User: My target is a bacterial DUF6917 domain-containing protein: MHGESVVKYATHGTLVKVLTHRRDDRGMRLEDFASRCVRRGEIHELVTTDQRETAAGTRVDRVGFLGFAEMGCGGVLDRGDQVWIDGRPVGTVLGFDSCHFPNHYNILISVPEPVTGRDLALAPRADVRFVPAAAEPDGTTEMPEEEVEELR

My starting nanobody is: QVQLQESGGGLVQAGGSLRLSCAASGNLSNVYVMGWYRQAPGKERELVAGINSRGNTNYADSVKGRFTISRDNAKNTVYLQMNSLKPEDTAVYYCAVILVSPDPRLGLKHYWGQGTQVTVSS

Backbone model:
Amino acid sequence: MHGESVVKYATHGTLVKVLTHRRDDRGMRLEDFASRCVRRGEIHELVTTDQRETAAGTRVDRVGFLGFAEMGCGGVLDRGDQVWIDGRPVGTVLGFDSCHFPNHYNILISVPEPVTGRDLALAPRADVRFVPAAAEPDGTTEMPEEEVEELR
Amino acid sequence: QVQLQESGGGLVQAGGSLRLSCAASGNLSNVYVMGWYRQAPGKERELVAGINSRGNTNYADSVKGRFTISRDNAKNTVYLQMNSLKPEDTAVYYCAVILVSPDPRLGLKHYWGQGTQVTVSS
Repeated sequence: MHGESVVKYATHGTLVKVLTHRRDDRGMRLEDFASRCVRRGEIHELVTTDQRETAAGTRVDRVGFLGFAEMGCGGVLDRGDQVWIDGRPVGTVLGFDSCHFPNHYNILISVPEPVTGRDLALAPRADVRFVPAAAEPDGTTEMPEEEVEELR
Repeated sequence: QVQLQESGGGLVQAGGSLRLSCAASGNLSNVYVMGWYRQAPGKERELVAGINSRGNTNYADSVKGRFTISRDNAKNTVYLQMNSLKPEDTAVYYCAVILVSPDPRLGLKHYWGQGTQVTVSS
């Protein structure tokens, strides 16, 4: 993601179908591009995973399916974008899988534990937003964590 | 941290009813969904019912029409009314809460109760 701009508007959409399945051996493959252009009216699949590797071609097996979202506007989705559903942050974009191209892309969402649309009690017409990550220009050096003892 | 206290399990004859309760305490400012899962011996844990922060509910197909989930936001408590119980409903029932982290990079956090046994005799 070096050199990627975060100056963009949020892309929004709505859930058109809720999915309920979970797989431990799905076999998705992470595309080598960290971004995707989307057009209004495109329908793409939202998939959660607890895998975090971003190297191109990484196999993604542990997944929970959220559903299909229709894009309400054109935009650029980037790795690291925050995914908000019904006004609450769910996770961040890990990348994309195109195993069903040209029908749709799978938008992979990094989460601590895979969740399905059933797990979140999602409904059709839920609001979906892809919000640019906040820029942190103060290069993060690993500093002693003062909250290590109080983390619970 | 979040603590979950379940109650209401037990032994009941087929056709009977039980009401499960789960009281949540701790830092609950960002609850996304509260719900119930169950696990029978030798089977995977499965969702039974959930209710999210928008008030949407869902149910497993096997319990739809027989079970009702509800919540009391003032008490941070979720209830599962189980009617027309069948022997195949026998399982440990777990309360679950999914919270939204204030940091979107951390995503959703899952909290589980200790479980309460429900046994439906034929």

How does it sit on the target?

Advisor: All structures and binding outcomes here are computed, not measured. Numbering runs sequentially along each chain, without an antibody scheme.

The binder's Tyr32, Val33, Ile98 and Leu108 surround target Leu120, in a short helix. Binder Asn52 and Asn58 hydrogen-bond to the backbone there, while framework Tyr37 and Leu47 meet target Asp119 and Arg118. CDR3 also covers the target strand from Arg88 to Val90.

User: What does L108I do?

Advisor: Leu108, in CDR3, rests against target Val90, Val115 and Leu120. Predicted affinity is about the same, so the mutation is not kept. Isoleucine still meets both valines, probably supplying similar hydrophobic contact.

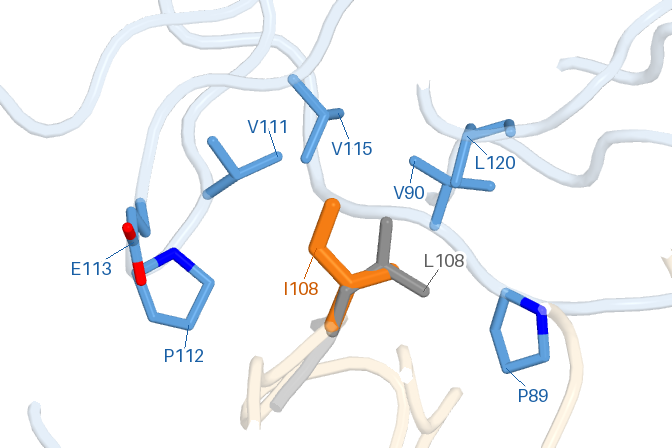
L108I beside target Val90, Val115 and Leu120, with the old side chain gray, the new one orange and target residues blue. Dashes in these pictures mark polar contacts in a single prediction; the text goes by what most predictions agree on, which may be fewer bonds.

User: And V100D/L108T?

Advisor: Val100, also in CDR3, lies against target Arg88 and Pro89, near the Leu108 patch. The pair is expected to reduce affinity greatly, and no reliable binding arrangement emerges. Making two hydrophobic contacts polar may be the cause, though neither mutation can be singled out.

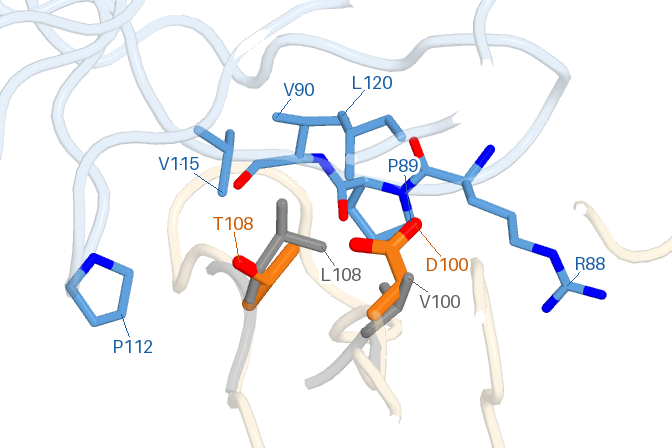
V100D/L108T overlaid on the earlier pose, near target Arg88, Pro89, Val90 and Leu120.

User: What about N58S?

Advisor: Asn58, in CDR2, hydrogen-bonds to the backbone of target Arg118 and touches Ala121. Predicted affinity is far lower, and the mutant cannot be placed with confidence. Serine may be too short to make that bond.

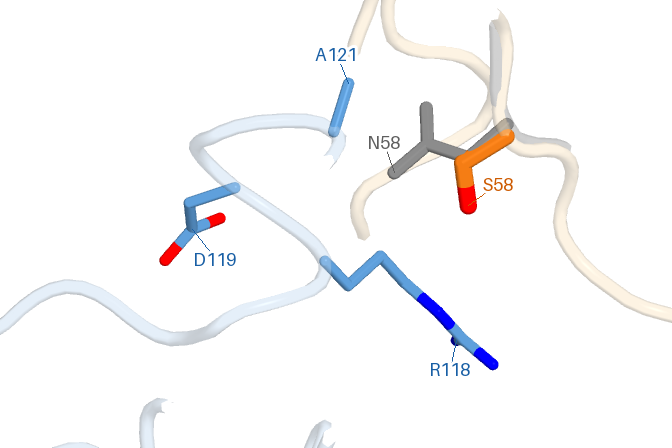
N58S overlaid on the earlier pose, near target Arg118, Asp119 and Ala121.

User: And N58Y?

Advisor: This replaces the same partner of target Arg118 with an aromatic ring. It is predicted to diminish binding sharply, again with no dependable pose. Since smaller and larger residues both fare badly, the site seems to need asparagine's length and amide.

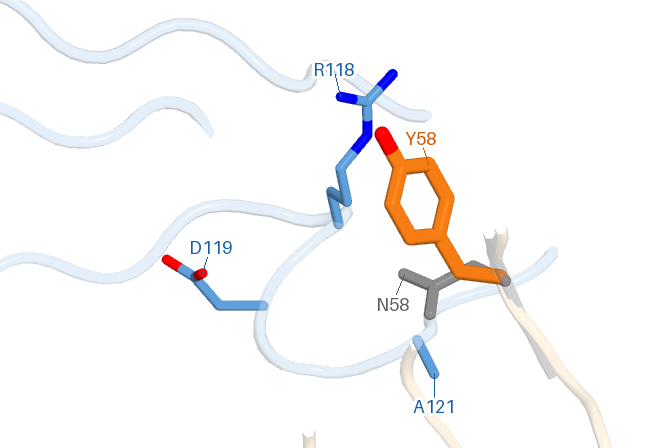
N58Y superimposed on the earlier pose, beside target Arg118, Asp119 and Ala121.

User: What happens with V31Y?

Advisor: Val31, in CDR1, only grazes target Arg88. Predicted affinity is essentially unchanged, so the starting design stays. Tyr31 hydrogen-bonds to that arginine through its own backbone, which suggests the side chain matters little.

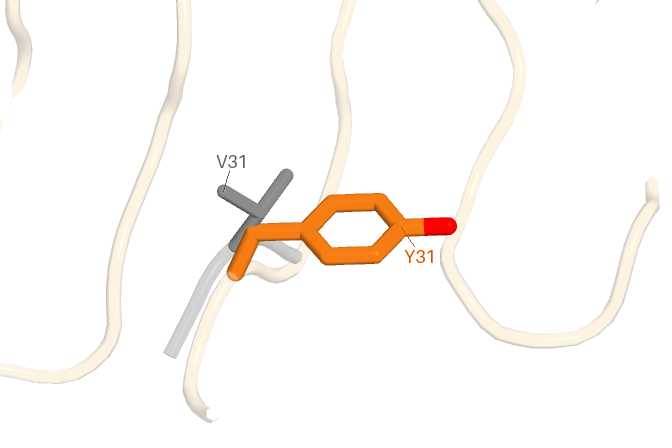
V31Y, with no target residue close enough to draw.

User: How about H110R?

Advisor: His110, in CDR3, leans on target Glu113. The mutation is expected to enhance affinity, making this the best design so far. Arg110 forms salt bridges with target Glu113 and Asp119; its length and dependable positive charge likely let it serve both.

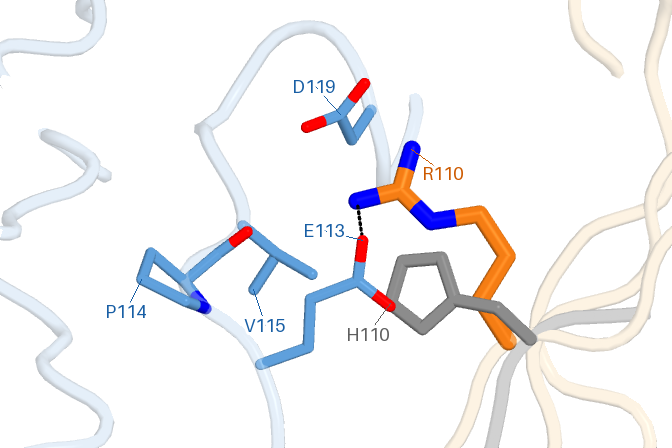
H110R with target Glu113, Pro114, Val115 and Asp119.

User: With Arg110 in place, what does P104L/L108K do?

Advisor: Pro104, in CDR3, touches target Gln82 and Pro89. Leu108 here contacts target Val90 and Leu120, with a backbone hydrogen bond to Val90. Predicted affinity is much lower. The nanobody sits differently, with Leu104 making no lasting contact and Lys108 meeting target Glu150. Losing proline's rigidity or putting charge on a hydrophobic patch could each be responsible.

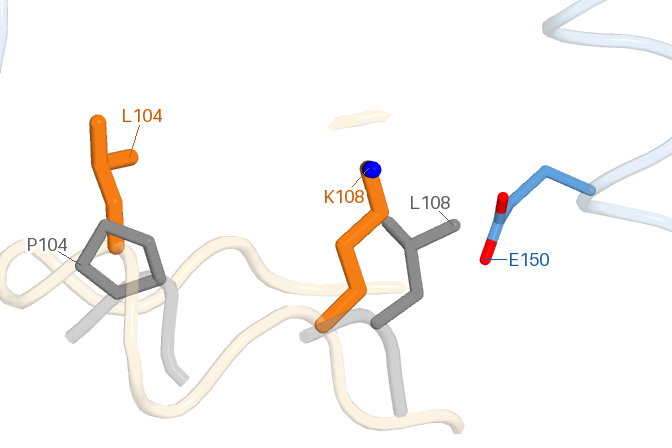
P104L/L108K with target Glu150, the old binder overlaid on the new pose.

User: What does N58S do in the H110R background?

Advisor: Asn58 still holds the backbone of target Arg118 and touches Ala121. Serine is again expected to reduce affinity greatly, leaving no trustworthy pose. The Arg110 salt bridges apparently cannot compensate.

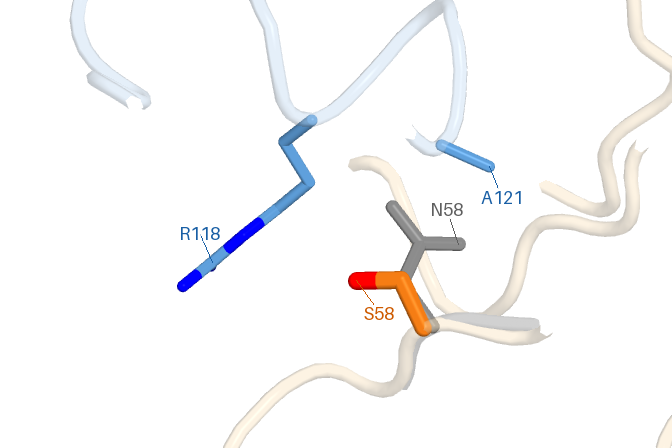
N58S overlaid on the earlier pose, near target Arg118 and Ala121.

User: And N52Y?

Advisor: Asn52, in CDR2, hydrogen-bonds to the backbone of target Leu120 and Ala121. Tyrosine is predicted to diminish binding severely, and the binder's placement becomes uncertain. The ring probably forfeits those bonds and crowds the end of the helix.

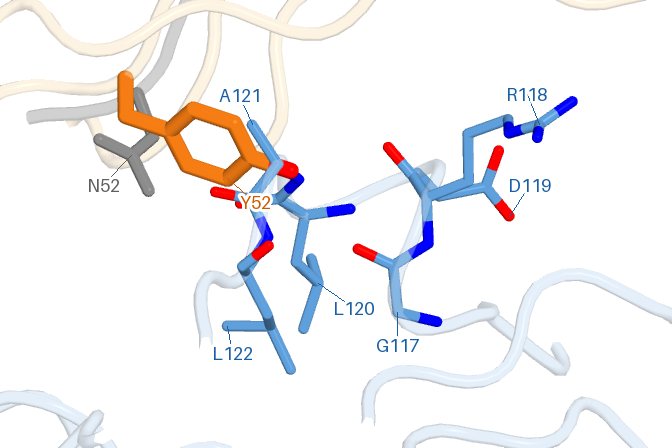
N52Y superimposed on the earlier pose, beside target Gly117 through Leu122.

User: What about S53D?

Advisor: In the best design so far, CDR2's Ser53 only brushes target Arg88. Predicted affinity is higher, and S53D is carried forward with H110R. Asp53 forms a salt bridge with target Arg88, the likely source of the gain.

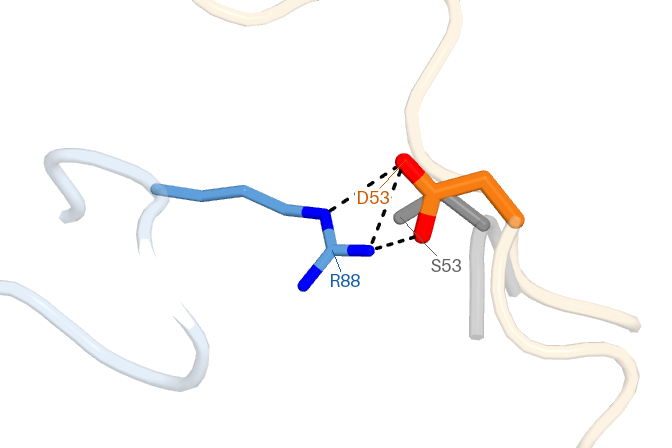
S53D beside target Arg88.

User: How does G50N/L108I fare?

Advisor: Gly50, in CDR2, scarcely reaches target Ala121, while Leu108 sits on target Val90 and Leu120. The pair is predicted to boost binding, and both mutations are kept. Asn50 hydrogen-bonds to the backbone of target Arg118 and Asp119, and Ile108 retains leucine's contacts while adding target Val115. Binder Asn56 gains a bond to the backbone of target Ala121, which binder Asn58 stops touching. L108I alone was neutral earlier, pointing toward Asn50, but that was a different background.

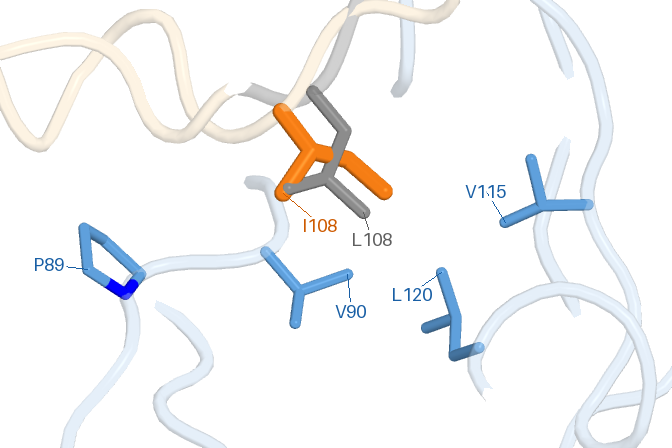
L108I among target Pro89, Val90, Val115 and Leu120.

User: What does N56S do from there?

Advisor: Asn56, in CDR2, both touches target Ala121 and bonds to its backbone. Predicted affinity hardly moves, so asparagine stays. Serine preserves the hydrogen bond, which may be all this position needs.

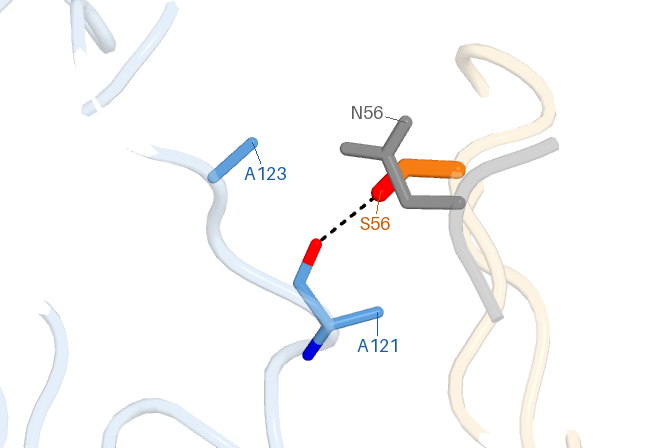
N56S near target Ala121 and Ala123.

User: And I108S?

Advisor: Ile108 covers target Val90, Val115 and Leu120 and pairs its backbone with Val90. Serine is expected to reduce affinity. It keeps that pairing and adds hydrogen bonds to the backbone of target Pro89, but loses the hydrophobic packing, which appears to be worth more.

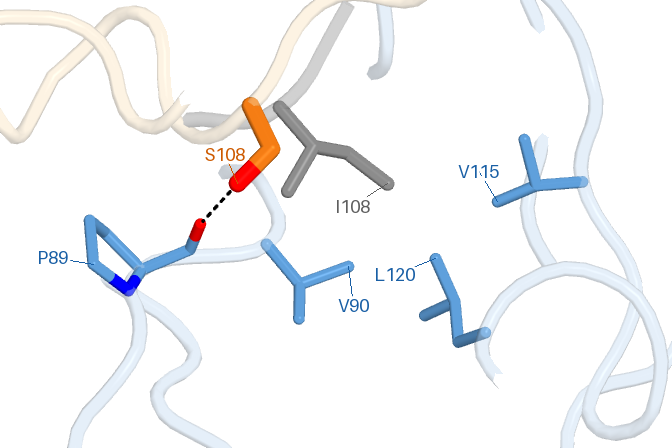
I108S with target Pro89, Val90, Val115 and Leu120.

User: What about R105M?

Advisor: Arg105, in CDR3, makes glancing contact with target Gln82 and Thr92. Predicted affinity is similar, and the mutant is set aside. Methionine settles against both and against target Ala133, but the added contacts bring no evident benefit.

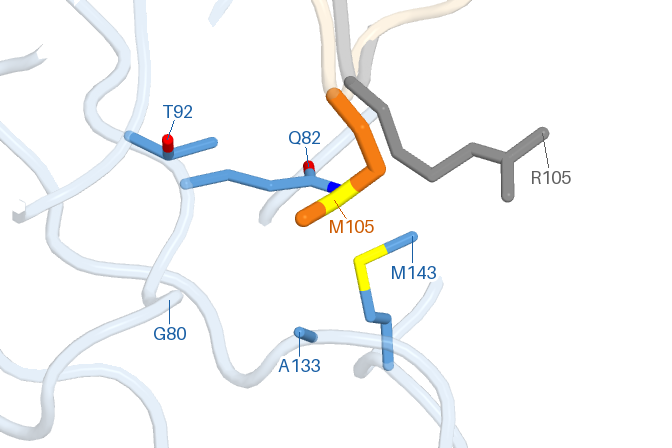
R105M near target Gln82, Thr92 and Ala133.

User: How does N50F fare?

Advisor: Asn50 hydrogen-bonds to the backbone of target Arg118 and Asp119. With phenylalanine, predicted affinity is far lower than for the best design so far. The ring rests on target Asp119 but cannot make those bonds, and binder Asn56 loses its hold on target Ala121. Binder Asp53 and Asn58 gain packing against target Arg88 and Ala121, respectively, which apparently does not compensate. The lost bonds and the added bulk beside the helix probably both contribute.

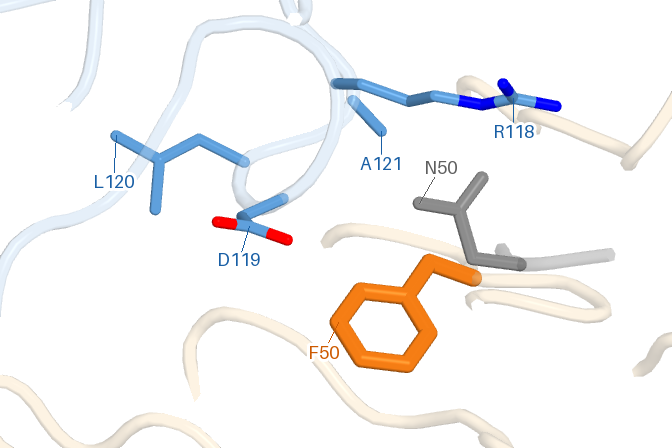
N50F beside target Arg118, Asp119, Leu120 and Ala121.

User: And R105G?

Advisor: This removes the side chain that skims target Gln82 and Thr92. Binding is predicted to stay about level, so Arg105 remains. Glycine is just as loosely engaged, and together with R105M this suggests a tolerant position.

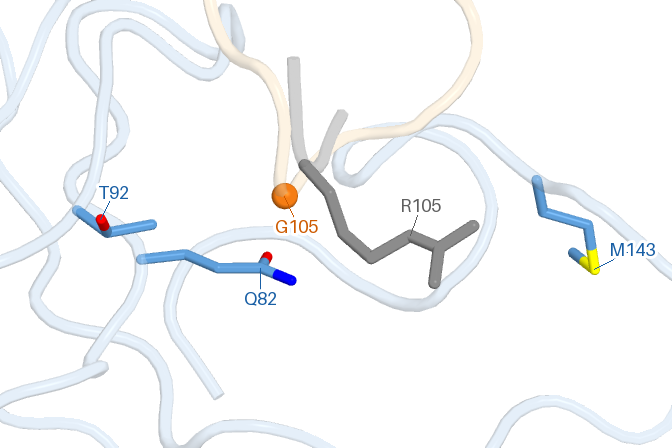
R105G near target Gln82, Thr92 and Met143.

User: What happens with L106R?

Advisor: Leu106, in CDR3, has only faint contact with target Pro112. No real change in affinity is expected, and leucine is retained. Arginine is equally peripheral, probably leaving its charge in solvent.

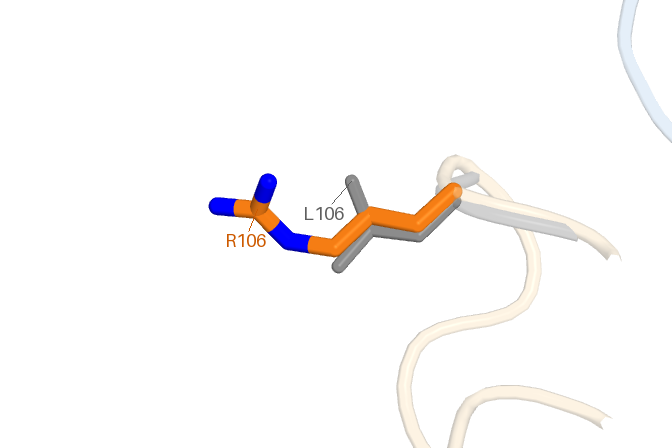
L106R, with no target residue near enough to show.

User: Which design is best overall?

Advisor: The one carrying G50N/S53D/L108I/H110R: QVQLQESGGGLVQAGGSLRLSCAASGNLSNVYVMGWYRQAPGKERELVANINDRGNTNYADSVKGRFTISRDNAKNTVYLQMNSLKPEDTAVYYCAVILVSPDPRLGIKRYWGQGTQVTVSS

Its predicted affinity is far higher than the starting design's, and its interface is modelled with confidence.

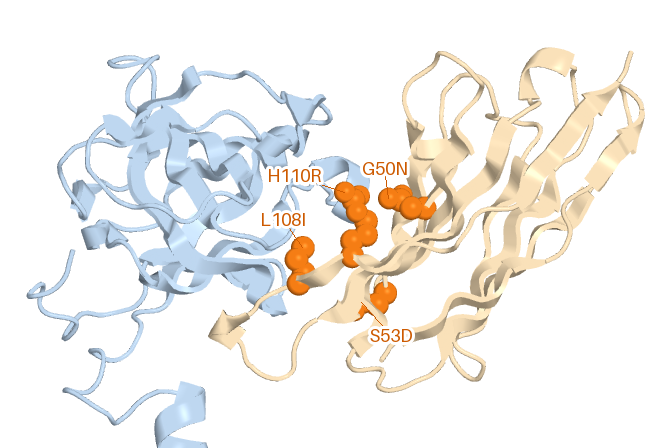
The whole final complex, with the target pale blue, the binder pale orange and side chains that differ from the start as orange spheres.

User: So what does this target want from a binder?

Advisor: The predictions favor a hydrophobic center around target Val90, Val115 and Leu120, met by isoleucine or leucine at binder position 108. Binder Tyr32, Val33 and Ile98 also cover Leu120, though no mutant tests them.

Beside that center, they favor asparagines at binder positions 50, 52 and 58, whose compact amides bond to the target backbone from Arg118 to Ala121. They also favor complementary charges: binder Asp53 for target Arg88, and binder Arg110 for target Glu113 and Asp119.

Binder positions 31, 56, 105 and 106 tolerate the substitutions tried. The predictions argue against aromatic rings at 50, 52 or 58, serine at 58 or 108, and the pairs V100D/L108T and P104L/L108K.